# Swapping side chains on a nanobody against a DUF1203 protein

The target is a DUF1203 domain-containing protein from an unclassified Sphingomonas.

Target sequence: MAFRILGLDPAPFRPLFRLSQNELVACGARRCIVDAMPGYPDRIALRDLAVGETAILINYTHQPADTAYRASHAIFVGETSSHRADMVDAIPEALRRRPISLRAFDGRGEMTDAALSDGAVLQAAIERLFADPAVAYLHAHYAVRGCYAARIERATADLLNDGAD

Starting nanobody, numbered sequentially along the chain: EVQLVESGGGLVQAGGSLRLFCAASGFTVRNYNMAWLRQAPGKRREWVALILDIGVIVYADSVKDRFTISRDNAKNTVSLQMNSLKPEDTAIYFCARQFSARYDLWGQGTQVTVSS

Backbone model:
Amino acid sequence: MAFRILGLDPAPFRPLFRLSQNELVACGARRCIVDAMPGYPDRIALRDLAVGETAILINYTHQPADTAYRASHAIFVGETSSHRADMVDAIPEALRRRPISLRAFDGRGEMTDAALSDGAVLQAAIERLFADPAVAYLHAHYAVRGCYAARIERATADLLNDGAD
Amino acid sequence: EVQLVESGGGLVQAGGSLRLFCAASGFTVRNYNMAWLRQAPGKRREWVALILDIGVIVYADSVKDRFTISRDNAKNTVSLQMNSLKPEDTAIYFCARQFSARYDLWGQGTQVTVSS
């Protein structure tokens, strides 16, 4: 079966890069200048940001469902990340480099299964979890710090339904 | 049943104002990032405004300072106040719920037509 790995839509994040220091602090965010590579995995393009690039660190509610699994994490989004990742049957480099915690959810947002996998061989774990028809989608988390990385779907999902640039 | 229903669209002259409403049922809008998007004739659907569950509000450059998104948690609604309307704002306007990397729930859309 085919799968797709999705980054975040960049459009709503672009205005944040024009906010003042006080405005960013008011929403619990901060501007960072990237000082190591790897070290700043961007959630839009699912790449490691290069030294000298600007990122924003912001709390993002990646699992908003009204269940015990409602969750948020700090994420990086890069200023120059103009194109969201949408990779079919391929693992983005930022995930490939790292150990990944996969979390499987049903349509109500209840966690039904999980797997820990090296990112370089993540495809096998994705396919195993999707063998269960109750699984509606997966979330990938970077296992060391636990931060949300990406959404994973069966490749039948149509990104065009989002409508946004 | 989980759904979004838009209302408030119509015909308005350039320079005028209009307020759109989005009523949610089956979930609590406060817990989600909520967005307005629009689709003009012959164009791709584009993002207009987003309100994050944590209260952060962002706008597309084309509507900044003219449009205001707001959330009424007691009524479980999201609204879009549109001021200083231009013919270029003519579109079908959609309310959408954001879930991780996608909009997983959409309203039917409401037509806004701005005459010159």
């Amino acid at each position: 079966m085919a799968f797709r790995i999705l980054g975040l839509d960049p459009a709503p994040f672009r205005p944040l890069f024009r906010l003042s220091q006080n405005e960013l602090v008011a929403c619990g965010a901060r501007r960072c200048i990237v000082d190591a590579m790897p070290g700043y995995p961007d959630r839009i393009a699912l790449r490691d940001l290069a030294v000298g690039e600007t990122a924003i660190l912001i709390n993002y509610t990646h699992q908003p469902a009204d269940t015990a699994y409602r969750a948020s994490h700090a994420i990086f989004v890069g200023e120059t990340s103009s194109h969201r990742a949408d990779m079919v049957d391929a693992i983005p480099e930022a995930l490939r480099r790292r150990p990944i915690s996969l979390r499987a959810f049903d349509g109500r947002g209840e966690m039904t299964d999980a797997a820990l996998s090296d990112g370089a061989v993540l495809q096998a774990a994705i396919e195993r979890l999707f063998a269960d028809p109750a699984v509606a989608y997966l979330h990938a988390h970077y296992a060391v710090r636990g931060c949300y990385a990406a959404r994973i779907e069966r490749a039948t999902a149509d990104l065009l339904n989002d409508g946004a640039d | 049943e989980v759904q979004l229903v838009e209302s408030g669209g119509g015909l308005v002259q350039a320079g005028g104002s209009l307020r759109l409403f989005c009523a949610a049922s089956g979930f609590t809008v406060r817990n989600y990032n909520m967005a307005w998007l629009r689709q003009a004739p012959g164009k791709r659907r584009e993002w207009v405004a987003l309100i994050l569950d944590i209260g952060v509000i962002v706008y597309a450059d084309s509507v900044k300072d003219r449009f205001t998104i707001s959330r009424d948690n007691a009524k479980n609604t999201v609204s879009l106040q549109m001021n200083s309307l231009k013919p270029e704002d003519t579109a079908i306007y959609f309310c959408a719920r954001q879930f991780s990397a996608r909009y997983d729930l959409w309203g039917q859309g409401t037509q806004v037509t701005v005459s010159s």

All structures and binding outcomes here are computational estimates, and none has been measured.

## 1. V56L and R102L

Q: Binder V56 rests on target C27, while binder R102 forms a salt bridge with target E153, close to the like-charged R151. Does swapping V to L at position 56 and R to L at position 102 make the binder less effective?

A: No, it is predicted to be more effective, and this candidate becomes the reference for subsequent swaps. L56 reaches target L16 as well as C27, and L102 lies against target L6 and R151. Added nonpolar contact may help, though neither swap is tested alone.

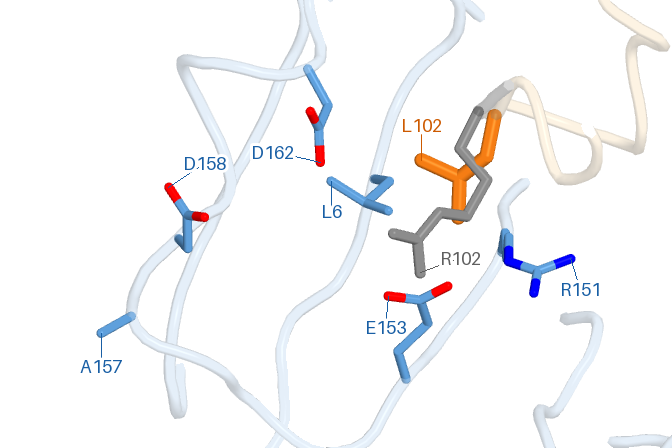
R102L, with the old side chain gray, the new one orange, and target residues including L6, R151 and E153 blue. Here and below, any dashes link polar atoms that lie close in one sampled model; the text goes by what most predictions agree on, which may be fewer bonds.

## 2. D53R

Q: In CDR2, D53 hydrogen-bonds to target T61 and pairs with target R70. Does D to R at position 53 make a better binder?

A: No, a far worse one in the prediction, with no reliable binding pose. A long, positive side chain probably sits badly beside target R70.

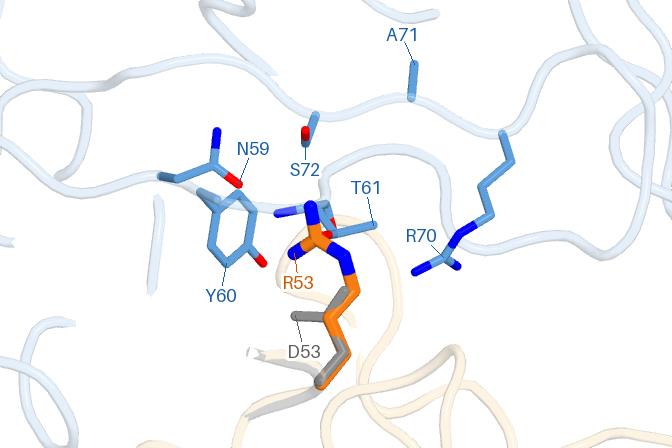
D53R laid onto the reference pose, near target T61 and R70.

## 3. L50D and Y103H

Q: Binder L50 touches target P12, and binder Y103 has no steady partner. Would L to D at position 50 plus Y to H at position 103 bind better or worse than the reference?

A: Far worse, by prediction, and the complex becomes uncertain. Burying a charge beside proline could be costly, but either swap may be responsible.

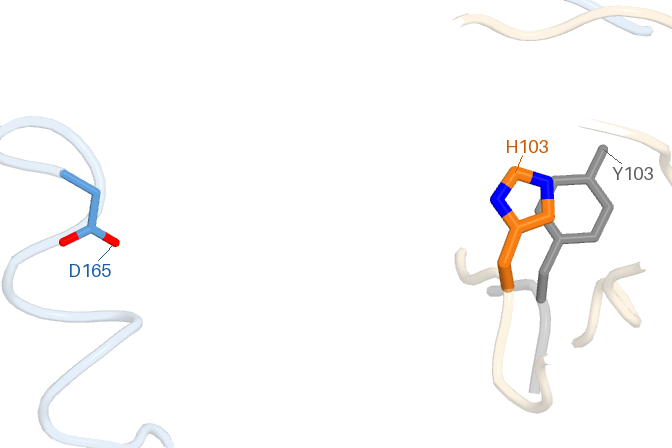
Y103H, shown with target D165.

## 4. I54L and L102F

Q: Binder I54 grazes target C27 and N59, and binder L102 meets target L6 and R151. Suppose I order I to L at position 54 with L to F at position 102. Does it bind better or worse?

A: Worse; predicted binding drops steeply, leaving no trustworthy pose. Both swaps stay hydrophobic, so shape may be the trouble.

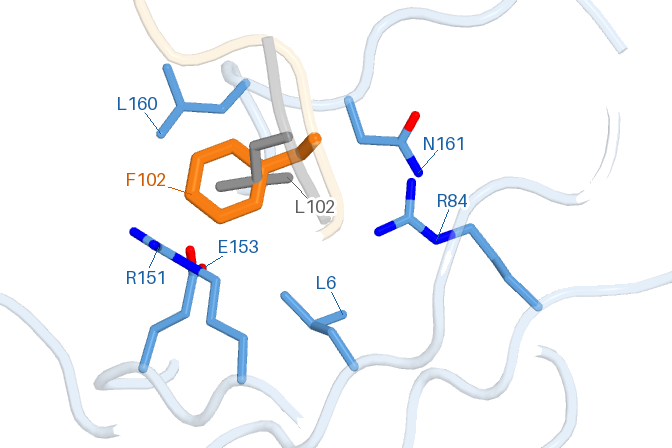
L102F among target L6, R151 and E153.

## 5. A101S

Q: In CDR3, A101 nestles against target L6 and L8, and its backbone hydrogen-bonds to target R84. What is the outcome of A to S at position 101?

A: A large predicted reduction, with no dependable pose. The added hydroxyl may be unwelcome in a tight, partly nonpolar spot.

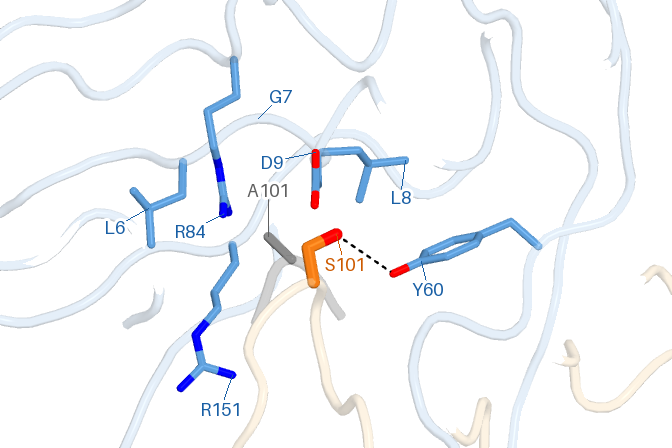
A101S beside target L6, L8 and R84.

## 6. F99W and A101F

Q: Binder F99 lies against target Q63, P64, A65 and Y137, and binder A101 against target L6 and L8. What would you expect from F to W at position 99 and A to F at position 101?

A: Expect much weaker binding. The nanobody's placement is unresolved, and either larger side chain could crowd CDR3 out of its site.

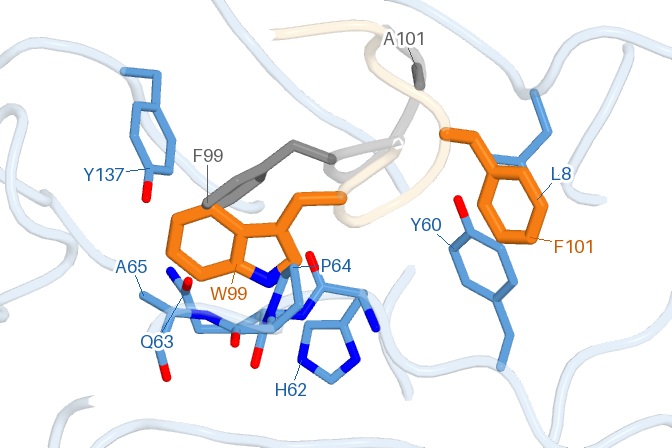
A101F and F99W overlaid on the reference pose, with target L8, P64 and Y137.

## 7. Y103L

Q: Binder Y103 makes no consistent contact with the target. Does Y to L at position 103 render the binder less effective?

A: Yes, far less effective as modelled, and no convincing pose emerges. The contacts do not explain this; perhaps the tyrosine supports the shape of CDR3.

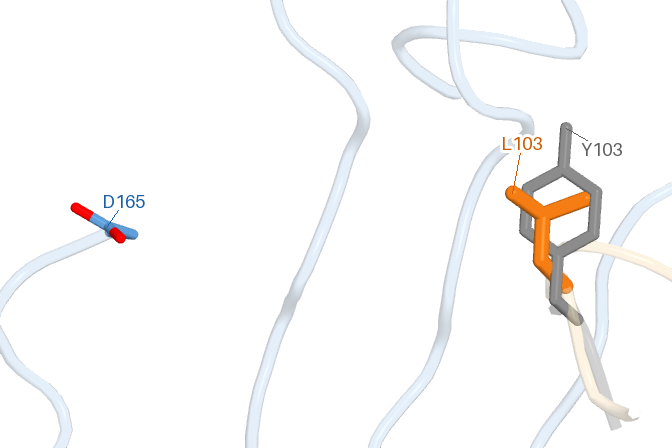
Y103L, shown with target D165.

## 8. N33K and A101Y

Q: In CDR1, N33 brushes target Y60, while binder A101 contacts target L6, L8 and R84. Do N to K at position 33 and A to Y at position 101 make a better binder?

A: No, a much worse one is predicted, without a clear pose. Crowding at position 101 is plausible again, although the lysine may contribute.

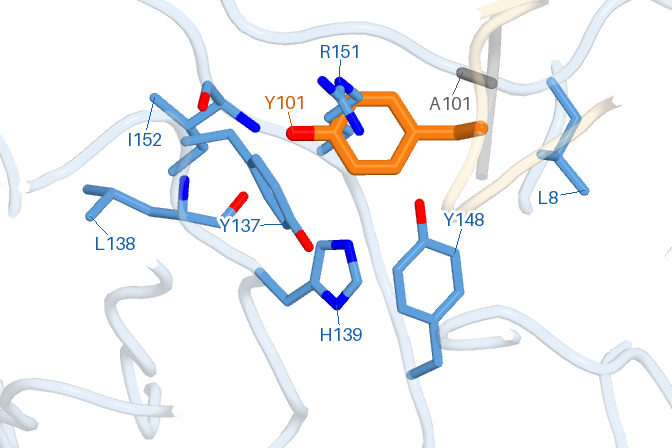
A101Y placed on the reference pose, near target L8, H139 and R151.

## 9. L52D and Y103D

Q: Neither L52 nor Y103 of the binder touches the target steadily. Would L to D at position 52 with Y to D at position 103 bind better or worse?

A: Far worse than the reference, by computation. There is no credible pose and no obvious lost contact to blame, but the new charges might disturb the binder's loops.

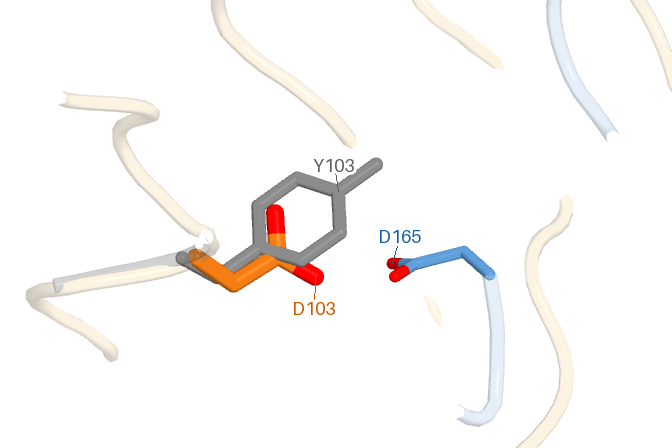
Y103D laid onto the reference pose, with target D165.

## 10. L50G

Q: Binder L50, in CDR2, leans on target P12. If I order L to G at position 50, does it bind better or worse?

A: Better; predicted binding improves, making this the new reference. G50 has no stable target contact, but framework W47 now meets target P15. Removing the side chain may let its neighbours settle against that helix.

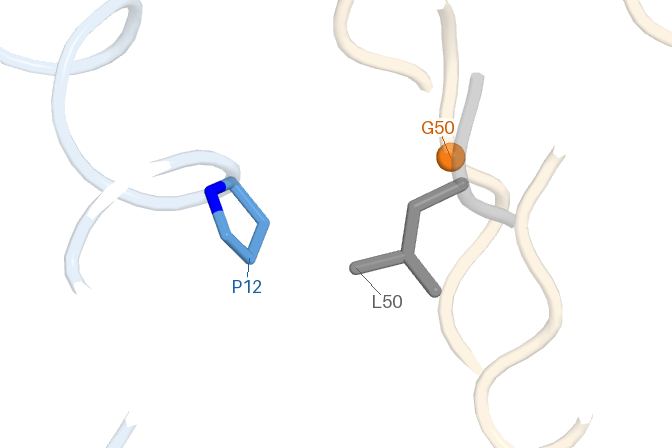
L50G next to target P12.

## 11. N31Y and S100I

Q: Binder N31 touches target R70 and makes a backbone hydrogen bond to it, while binder S100 hydrogen-bonds to target H139. What comes of N to Y at position 31 and S to I at position 100?

A: A sharp reduction in computed binding, with the pose left uncertain. Isoleucine cannot replace serine's side-chain hydrogen bond, which may matter, as may the tyrosine's bulk.

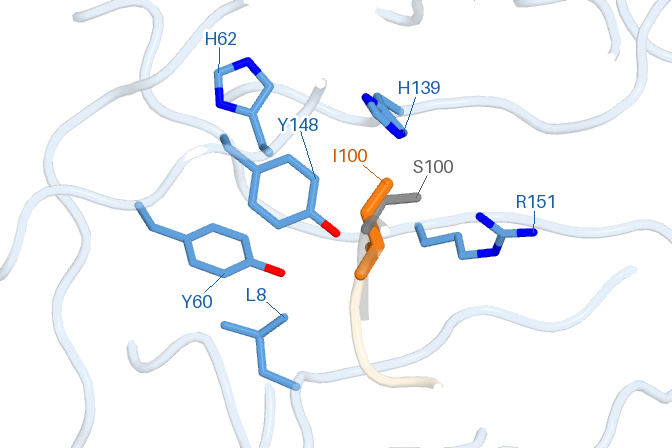
S100I among target Y60, H139 and R151.

## 12. I54F and F99L

Q: Binder I54 skims target C27 and N59, and binder F99 covers target Q63 to A65 and Y137. What should we expect from I to F at position 54 and F to L at position 99?

A: Much weaker binding, most likely. No well-defined complex appears, perhaps because position 99 loses its ring or position 54 cannot accommodate one.

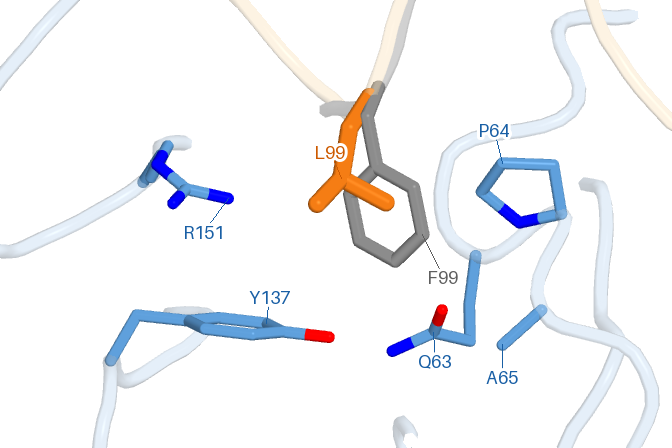
F99L beside target Q63, P64, A65 and Y137.

## 13. L56V and L102R

Q: Binder L56 touches target L16 and C27, and binder L102 touches target L6 and R151. Do L to V at position 56 and L to R at position 102 make the binder less effective?

A: No, more effective in the prediction, and this becomes the reference. V56 keeps only target C27. R102 forms salt bridges with target E153 and D162, despite the positive R4 and R151 nearby.

This undoes candidate 1, yet both steps are favored. The only sequence difference between the two comparisons is G50, which suggests that the preferred pair depends on the rest of the interface.

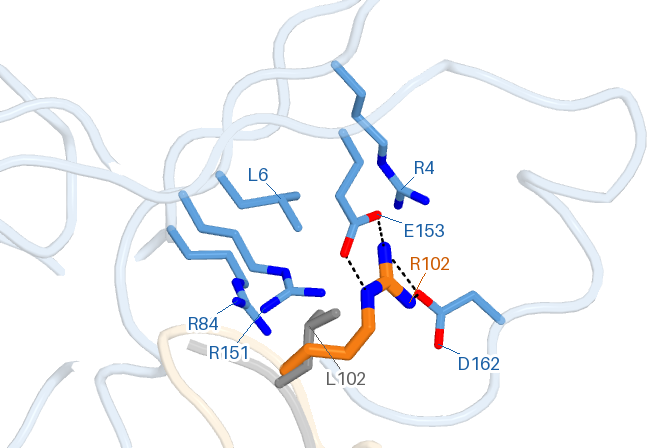
L102R with target R4, R151, E153 and D162.

## 14. Q98N and R102T

Q: Binder Q98 lightly touches target D9, Y60 and P64, and binder R102 pairs with target E153 and D162. Do Q to N at position 98 and R to T at position 102 make a better binder?

A: No, a far worse one as computed. N98 hydrogen-bonds to target Y60, and T102 rests on target R151 without the salt bridges. Their loss may hurt, but L102 managed without them, so threonine's shape or the shorter N98 could also matter.

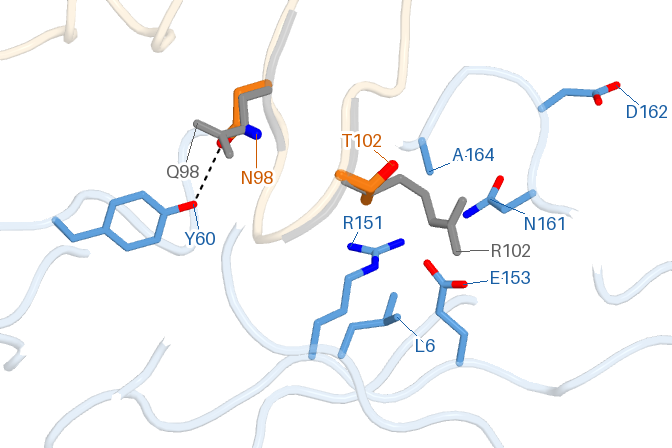
R102T and Q98N near target Y60, R151 and E153.

## 15. F99W and S100W

Q: Binder F99 sits on the target patch around P64 and Y137, while binder S100 hydrogen-bonds to target Y60, H62 and H139. Would F to W at position 99 plus S to W at position 100 bind better or worse?

A: Much worse than the reference, according to the prediction, with no settled pose. Adjacent tryptophans probably overfill the site.

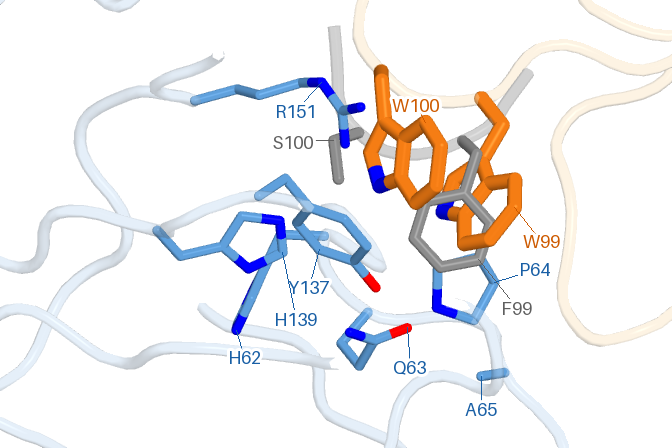
S100W and F99W among target H62, P64, Y137 and H139.

## 16. N33V, Y59Q, S100N and A101G

Q: Binder N33 and Y59 graze target Y60 and P15, respectively. Binder S100 bonds to target Y60, H62 and H139, and binder A101 contacts target L8, R84 and R151. Say I order N to V at position 33, Y to Q at position 59, S to N at position 100 and A to G at position 101. Is binding better or worse?

A: Better; modelled binding improves, and all four swaps join the reference. V33 meets target P12, Q59 only brushes target P15 and R18, and G101 keeps the backbone bond to target R84. N100 retains serine's hydrogen bonds and adds others to target Y60 and R151.

Elsewhere, binder N31 moves from target R70 to P64, binder T28 bonds to target D66, and binder W47 loses target P15. The amide at position 100 plausibly suits its polar pocket, but no swap can be credited alone.

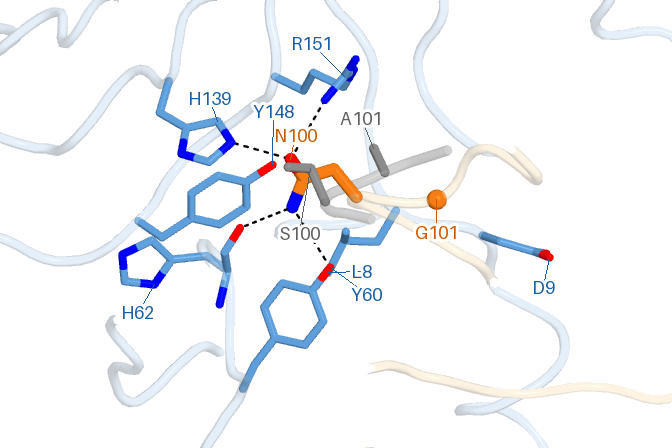
S100N and A101G with target Y60, H62, H139 and R151.

## 17. V33I and D53S

Q: Binder V33 touches target P12, and binder D53 hydrogen-bonds to the side chain and backbone of target T61. What is the outcome of V to I at position 33 and D to S at position 53?

A: A predicted improvement, and both swaps are kept. I33 reaches target F13 as well as P12, and S53 still bonds to target T61. Binder W47 regains target P15, binder L52 leaves target P12 and L16, and binder K64 no longer lies near the like-charged target R18. A snugger fit on the helix may explain the gain, though the swaps are not separated.

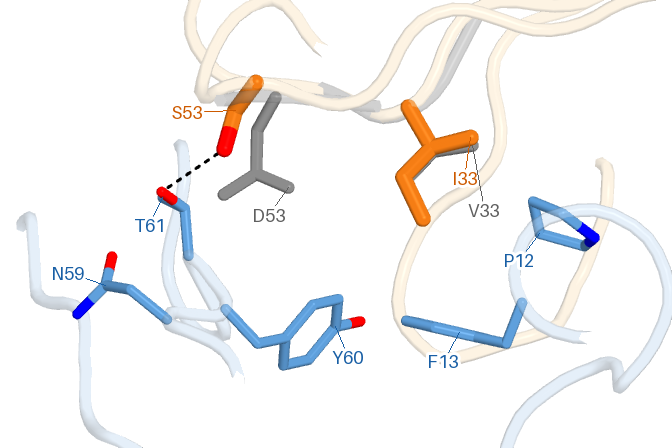
D53S and V33I beside target P12, F13 and T61.

## The resulting design

Candidate 17 is the best overall and is predicted to bind far better than the start. It carries N33I, L50G, D53S, Y59Q, S100N and A101G.

Final sequence: EVQLVESGGGLVQAGGSLRLFCAASGFTVRNYIMAWLRQAPGKRREWVAGILSIGVIVQADSVKDRFTISRDNAKNTVSLQMNSLKPEDTAIYFCARQFNGRYDLWGQGTQVTVSS

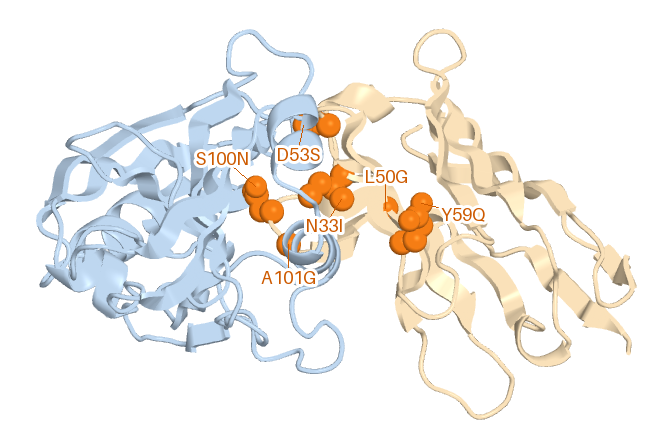
The final complex, with the target pale blue, the binder pale orange and side chains that differ from the start as orange spheres.

## What this target wants

The predictions favor a hydrophobic face, made of binder I33, W47 and V58, against the target helix spanning A11 to L16. Nearby, glycine is preferred to leucine at binder position 50. Position 53 suits a short hydrogen-bonding partner for target T61, and arginine there fares badly.

In CDR3, the favored arrangement is aromatic F99 against target P64 and Y137, a compact polar residue at 100 for target Y60, H62, H139 and R151, and glycine or alanine at 101. Binder Q98 and Y103 are worth keeping, and both end up hydrogen-bonded to target D9. Binder R102 pairs with target E153, though its advantage appears only alongside V56 and G50.

The predictions argue against bulky swaps at positions 99 to 101, always tried with another change, and against even serine at 101. Every candidate that replaces Y103 also falls sharply, so a residue without steady contacts is not necessarily free to change.